# Antibody edits at the surface of Rpo6

The target was Rpo6, a subunit of DNA-directed RNA polymerase from the TACK group of archaea. Its site combined the N-terminal loop with a helical stretch and acidic tail at the C-terminus.

Target sequence: MLIGPSKLTRFERARIVGARALQISMGAPILIELSEKLTSPIDIAIKELEIGILPITIRRTLPDGTYQDIPLKWLLEES

Starting antibody Fv: VH: QVQLVQSGAEVKKPGASVKVSCKAFGYTFTKRLIHWVRQAPGQGLEWVGWIRPDNGGTNYAQKFQGRVTMTRDTSISTAYMELSRLRSDDTAVYYCARLPTSTDPEAIWGQGTMVTVSS VL: DIQMTQSPSSVSASVGDRVTIACRASESVEDELNWYQQRPGKAPQLLIYAASSLASGVPSRFSGSGSGTDFTLTINSLQPEDFATYYCQQTAYYPYTFGGGTKLEIK

Structure prediction before any mutation:
């Protein structure tokens, strides 16, 4: 059984968006098609997260130190 | 119209296995999780787990871990739940369901499959 | 596991009455709370999602409120077709858990 909340938490979301926005601002390739309204690294990162294109894994750790690595898309609302 | 259609009622002896099917109509089967929920006679609802039809990934409630196996066949838009080592307290109606999400708030439930486990 | 406690377990009411059903979670589930109606011999049907959002096709006499641990389903002006069993469900944490149900009977 997956541990923790069934959805991505606000803290996990903020961490993902912050880290990705930093990568984008440093010149990392963007994974989505840009529009004229999508220019900020933070807004680009939010959009990449929303459509589930980010190939990342979330680590969740129990108080006893055990952990589970969960694919990001398993915590998004769509399959 | 969107619907989930389940296989017919089953009567099993303790120790046997049962496999219930759930066929999806009217939507892209691989886009949404299929949940399984059971209800013992006169009792409430109990979540068994889900399957991701796109890749076959599963998530089972701990009480069923080791006895339940969920699979799917995307070519016929059908999910399956198999429960092994049946005992009398597994007697229930088993439902498959598509539960609401923030972007798709519609819930769709199958009609239910009665599984009776008796000596 | 998050325990969902419904009260009352049964209620007897007349057509036209206002009925309130409570659901309490053992830990915060934020707004990840659904309400279902189940008629005898039928699958559950969604009434309310996200604690307070009315599902498509559900009459406006149904409403949901609450967040965190305490939730309420209200039926204003009870109709004959509303006599059924009602369940809350949390979807914030696995395993998803349901309340024990509230049977609404005609007086």
């Amino acid at each position: 059984m997956l541990i923790g909340p069934s959805k991505l938490t606000r803290f996990e979301r903020a961490r993902i968006v912050g880290a990705r926005a930093l990568q984008i601002s440093m010149g990392a390739p963007i994974l989505i098609e840009l529009s004229e309204k999508l220019t900020s690294p933070i807004d680009i990162a939010i959009k990449e997260l929303e459509i589930g294109i980010l190939p990342i894994t979330i680590r969740r750790t129990l108080p006893d130190g055990t952990y589970q690595d969960i694919p990001l898309k398993w915590l998004l609302e769509e399959s | 119209q969107v619907q989930l259609v389940q296989s017919g009622a089953e009567v099993k002896k303790p120790g046997a296995s049962v496999k219930v099917s759930c066929k999806a109509f009217g939507y892209t089967f691989t886009k949404r999780l299929i949940h399984w929920v059971r209800q013992a006679p006169g009792q409430g609802l109990e979540w068994v787990g889900w399957i991701r039809p796109d890749n076959g990934g599963t998530n089972y409630a701990q009480k069923f871990q080791g006895r339940v196996t969920m699979t799917r066949d995307t070519s016929i838009s059908t999910a399956y739940m198999e429960l092994s080592r049946l005992r009398s307290d597994d007697t229930a109606v088993y439902y498959c369901a598509r539960l609401p999400t923030s972007t798709d708030p519609e819930a769709i439930w199958g009609q239910g499959t009665m599984v009776t486990v008796s000596s | 596991d998050i325990q969902m406690t419904q009260s009352p377990s049964s209620v007897s009411a007349s057509v036209g009455d206002r009925v309130t059903i409570a659901c309490r979670a053992s830990e915060s589930v934020e707004d990840e709370l659904n309400w279902y109606q189940q008629r005898p011999g039928k699958a559950p049907q969604l009434l309310i999602y996200a604690a307070s959002s009315l599902a498509s096709g559900v009459p406006s006499r149904f409403s949901g409120s609450g967040s965190g641990t305490d939730f309420t389903l209200t039926i204003n002006s009870l109709q004959p077709e509303d006599f059924a069993t009602y369940y809350c469900q949390q979807t914030a944490y696995y395993p998803y858990t349901f309340g024990g149900g509230t049977k609404l009977e005609i007086k």

All structures and binding outcomes were computed, not measured. Numbering ran sequentially along each chain. Antibody residues are marked VH or VL, and unmarked residues belong to the target.

## The loops facing both termini

Trial 1 changed VH arginine 32 to histidine, VH serine 102 to histidine and VL tyrosine 94 to phenylalanine. The arginine had grazed Glu78, the serine had hydrogen-bonded to Glu77, and the tyrosine had rested against Met1, Leu2 and Ser6. With these edits in place, predicted binding was weaker than for the start, which remained the working design. No reliable pose emerged to explain why.

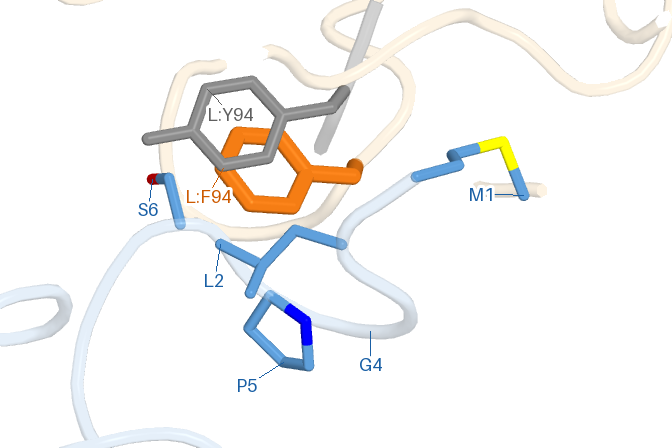
VL tyrosine 94 to phenylalanine near Met1, Leu2 and Ser6, with the old side chain gray, the new one orange and target residues blue. Dashes in these pictures mark polar contacts in a single prediction; the text goes by what most predictions agree on, which may be fewer bonds.

Trial 2 changed VH threonine 58, at the edge of Trp74, and VH threonine 101, against Glu77, both to tyrosine. The pair was predicted to weaken binding and was dropped. The rings may have been too bulky, but their placement was uncertain.

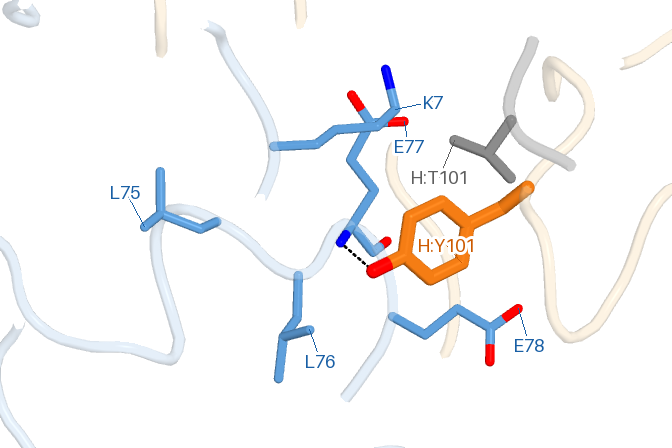
VH threonine 101 to tyrosine near Lys7, Glu77 and Glu78.

Trial 3 changed VH asparagine 55 and VH serine 102 to glycine, and VL alanine 92 to leucine. The asparagine had skimmed Trp74, the serine had bonded to Glu77, and the alanine's backbone had bonded to Ser6. The computed outcome was positive for binding, and this became the working design. VL Leu92 kept the backbone bonds and added packing against Pro5, while VH Gly55 made no lasting contact and VH Gly102 only brushed Glu77. Extra nonpolar contact or freer loops could have helped.

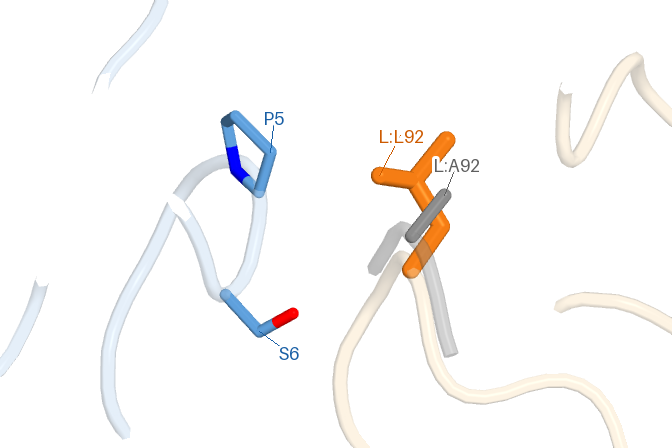
VL alanine 92 to leucine beside Pro5 and Ser6.

Trial 4 changed VH threonine 101, now only grazing Glu77 and Glu78, to leucine, and VL proline 95, against Met1, to isoleucine. The edits were predicted to be highly detrimental and were discarded. The pose was unresolved, though losing proline's rigidity may have disturbed CDR-L3.

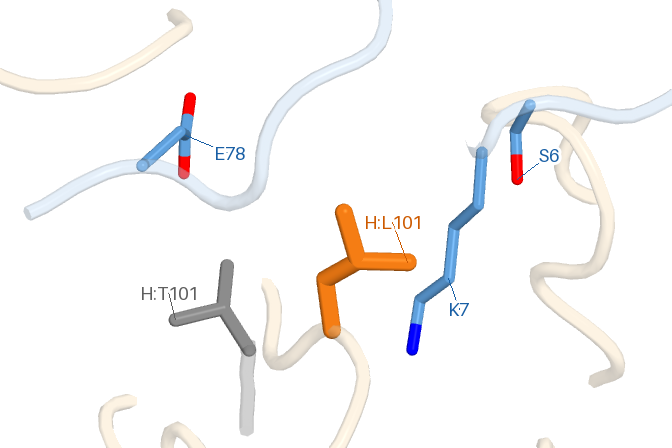
VH threonine 101 to leucine, overlaid on the earlier pose near Ser6, Lys7 and Glu78.

Trial 5 changed VH threonine 101 to asparagine, VH glycine 102 to valine and VL tyrosine 96 to leucine. The first two had lightly touched the acidic tail, and the tyrosine had leaned on Ser6. With these edits, modelled binding was about the same, so the working design stood. Both new VH residues packed against Glu77, perhaps offsetting the contact lost at VL Leu96.

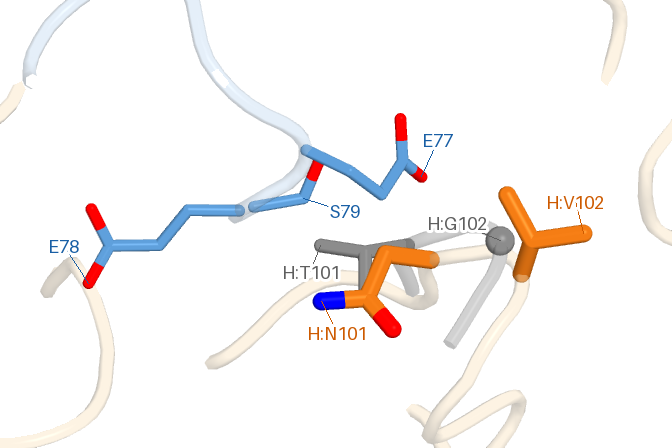
VH threonine 101 to asparagine and VH glycine 102 to valine beside Glu77, Glu78 and Ser79.

## Around Trp74 and the N-terminal loop

Trial 6 changed VH arginine 52 to lysine and VL proline 95 to valine. The arginine had lain against Trp74, near the like charge of Lys73, and the proline against Met1. The screen predicted much weaker binding, and neither edit was kept. Without a dependable pose, losing arginine's flat group against the indole ring and losing proline's constraint were both plausible causes.

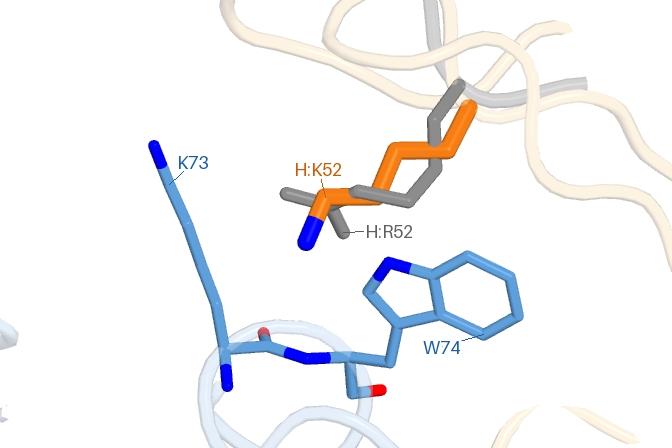
VH arginine 52 to lysine, overlaid on the earlier pose beside Lys73 and Trp74.

Trial 7 changed VH leucine 33, which had no consistent contact, to phenylalanine, and VH glycine 57, just touching Trp74, to valine. Against the working design, the computed outcome was strongly negative, and the pair was dropped. Crowding was possible, but the complex could not be placed with confidence.

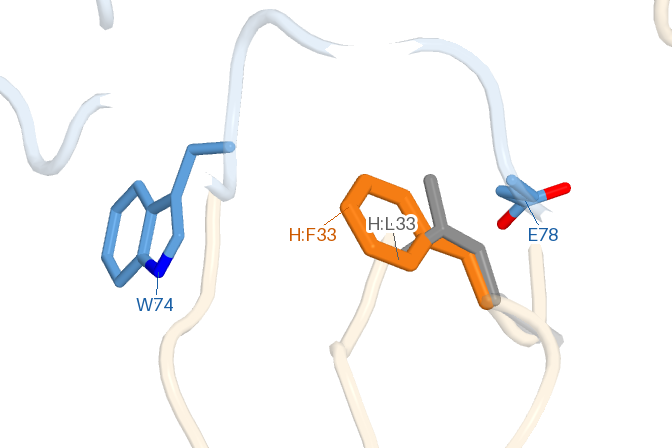
VH leucine 33 to phenylalanine, overlaid on the earlier pose near Trp74 and Glu78.

## The acidic tail and Ser6

Trial 8 changed VH arginine 32 to asparagine, VH threonine 101 to tryptophan and VH threonine 103 to arginine. In the working design these had, respectively, formed a salt bridge with Glu78, grazed the tail and bonded to the Glu78 backbone. The set was predicted to be very detrimental and was rejected. No trustworthy pose resulted, although removing the salt bridge probably contributed.

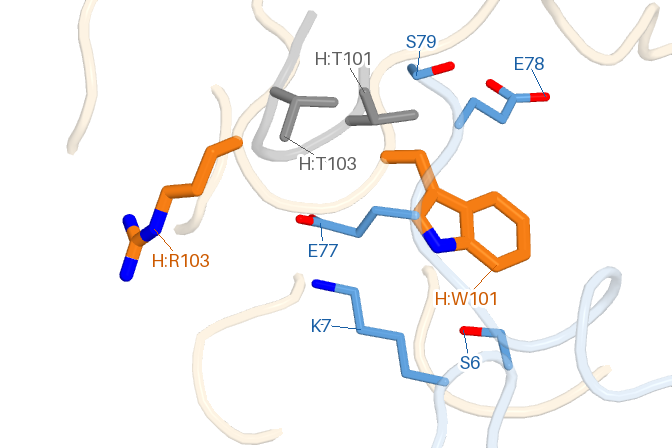
VH threonine 101 to tryptophan and VH threonine 103 to arginine, overlaid on the earlier pose near Lys7, Glu77 and Glu78.

Trial 9 changed VH glycine 55, which lacked a steady partner, to aspartate, and VL leucine 92, against Pro5 and bonded to Ser6, back to alanine. With both in place, predicted binding was stronger, and this became the working design. VH Asp55 hydrogen-bonded to Trp74, and VL Ala92 kept the Ser6 bonds. The new bond may have outweighed the lost packing of the leucine on Pro5 and of VL Tyr96 on Ser6.

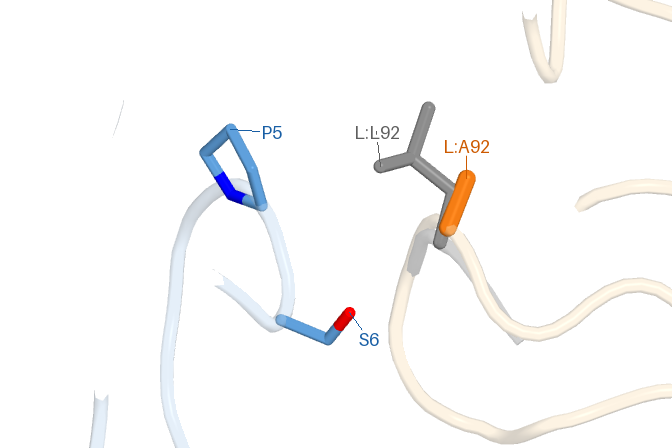
VL leucine 92 to alanine beside Pro5 and Ser6.

Trial 10 changed VH threonine 101 to histidine, VH threonine 103 to phenylalanine and VL alanine 92 to lysine. These had, in turn, packed against Glu78, bonded to its backbone and bonded to Ser6. The edits were predicted to weaken binding and were set aside. VH His101 bonded to Glu77, VH Phe103 scarcely reached it, and VL Lys92 retained the Ser6 bonds. Trading Glu78 contacts for Glu77 contacts may have been costly.

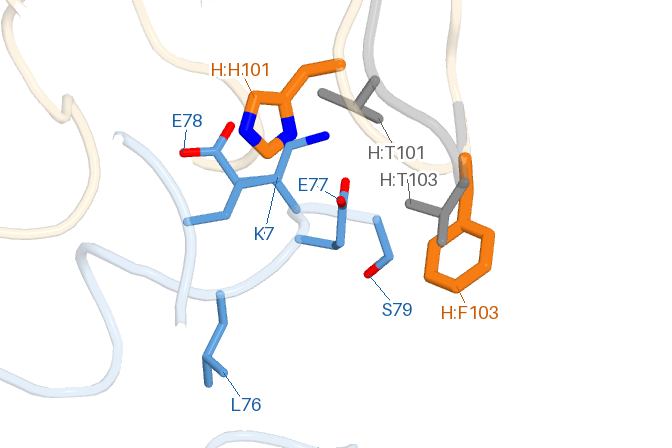
VH threonine 101 to histidine and VH threonine 103 to phenylalanine near Glu77, Glu78 and Ser79.

Trial 11 changed VH glycine 102 to proline and VL alanine 92 to lysine. Their backbones had bonded to Glu77 and Ser6, respectively. The computed outcome was sharply negative, leaving the working design unchanged. The Ser6 bonds survived, but VH Pro102 merely brushed Lys7. Elsewhere, VH Leu33 lost Glu78 and VH Trp50 lost Leu2, while contacts formed with Leu76 and Ser79. Proline has no backbone NH to donate, which could explain the lost Glu77 bond and the rearrangement.

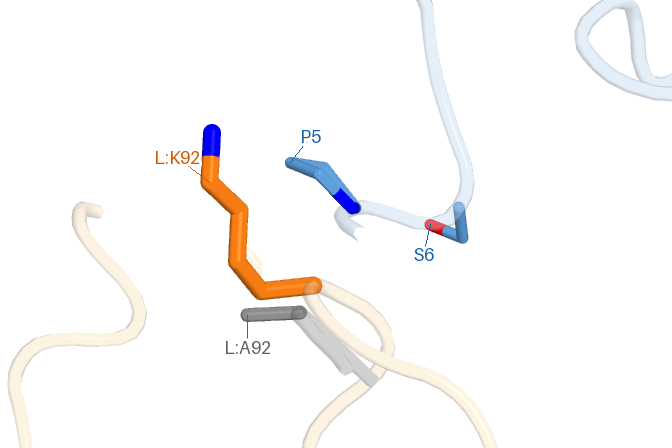
VL alanine 92 to lysine beside Pro5 and Ser6.

Trial 12 changed VH threonine 103, bonded to the Glu78 backbone, to arginine, and VL proline 95, against Met1, to alanine. The pair was predicted to be neutral and was not carried forward. VH Arg103 lay along Glu77 and Ser79, VL Ala95 hardly reached Met1, and VL Tyr96 regained Ser6. Proline thus seemed dispensable here, so trials 4 and 6 may have suffered instead from branched replacements or their accompanying edits.

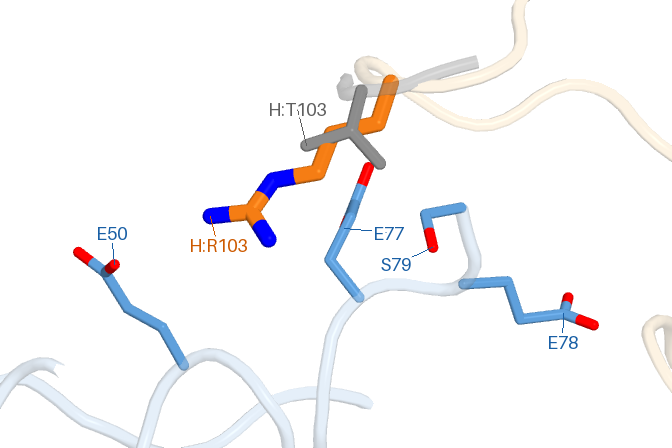
VH threonine 103 to arginine near Glu77, Glu78 and Ser79.

## CDR-H1 and its neighbours

Trial 13 changed VH arginine 32, salt-bridged to Glu78, and VH glycine 57, grazing Trp74, both to leucine. With these in place, modelled binding was weaker, and the working design stood. The leucines packed against those same partners and new tail contacts appeared, but VH Leu33 lost Glu78 and VH Trp50 lost Leu2. Nonpolar packing apparently did not replace the charge pair.

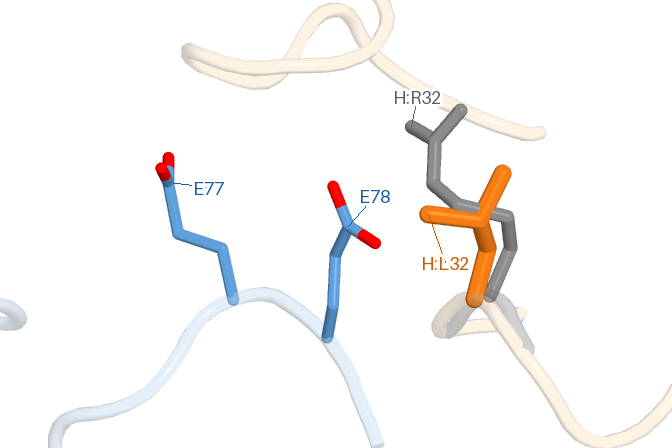
VH arginine 32 to leucine near Glu77 and Glu78, with the old binder overlaid on the new pose.

Trial 14 changed VH leucine 33 to arginine and VL glutamate 32 to aspartate. The leucine had met Glu78 through packing and a backbone bond, and the glutamate had packed and paired charges with Lys7. The edits were predicted to strengthen binding and entered the working design. VH Arg33 kept the Glu78 contacts, adding a salt bridge there and a hydrogen bond to the Trp74 backbone. VL Asp32 kept the Lys7 salt bridge, and VH Arg52 no longer sat close to Lys73. Better charge matching was the likely reason.

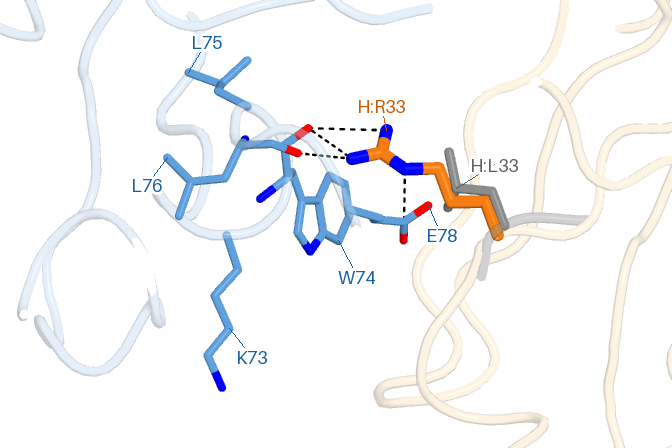
VH leucine 33 to arginine near Lys73, Trp74 and Glu78.

Trial 15 changed VH arginine 33, which held Trp74 and Glu78, to leucine, and VL aspartate 31, without a stable contact, to asparagine. The computed outcome was heavily negative, and neither edit was kept. VH Leu33 rested on Glu77, and VL Asn31 still had no steady partner. Although VL Tyr96 regained Ser6, Glu78 lost its salt bridge to VH Arg32 and its backbone bonds to VH Thr101 and VH Thr103. This suggested that VH Arg33 had positioned the tail for its neighbours.

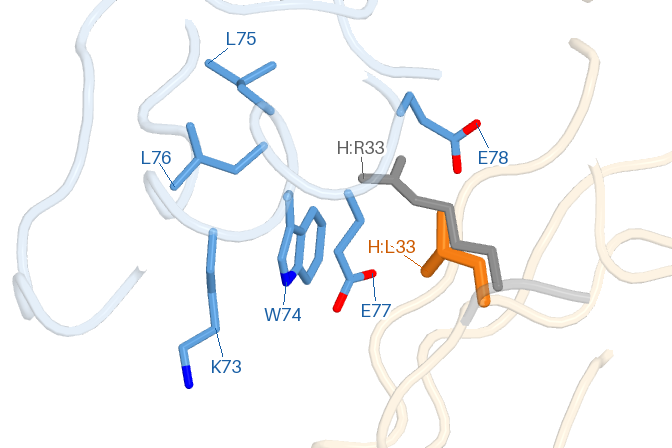
VH arginine 33 to leucine near Trp74, Glu77 and Glu78.

## The whole interface

The best design came from trial 14. It differed from the start at VH Arg33, VH Asp55, VH Gly102 and VL Asp32, and was predicted to bind far better, with moderate confidence in the modelled interface.

Final design: VH: QVQLVQSGAEVKKPGASVKVSCKAFGYTFTKRRIHWVRQAPGQGLEWVGWIRPDDGGTNYAQKFQGRVTMTRDTSISTAYMELSRLRSDDTAVYYCARLPTGTDPEAIWGQGTMVTVSS VL: DIQMTQSPSSVSASVGDRVTIACRASESVEDDLNWYQQRPGKAPQLLIYAASSLASGVPSRFSGSGSGTDFTLTINSLQPEDFATYYCQQTAYYPYTFGGGTKLEIK

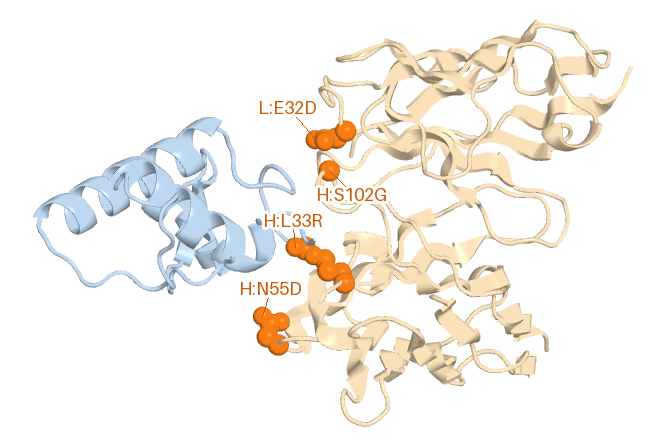
The final complex, with the target pale blue, the binder pale orange and side chains that differ from the start as orange spheres.

The predictions favored positive charge around Glu78, supplied by arginines at VH 32, 33 and 52. Threonines at VH 101 and 103 bonded to its backbone, and glycine at VH 102 offered a backbone bond to Glu77. Trp74 suited the flat surfaces of VH Trp50 and VH Arg52, with a hydrogen-bond acceptor at VH 55. The N-terminal loop suited aromatic packing from VL Tyr93 and VL Tyr94, backbone bonds from VL 91 and 92 to Ser6, and an acid at VL 32 for Lys7.

The predictions disfavored variants that removed those arginines, put large side chains at VH 101, added bulk at VH 57, or placed proline at VH 102 or a branched residue at VL 95. Every trial combined edits, so each single-position preference remained an inference.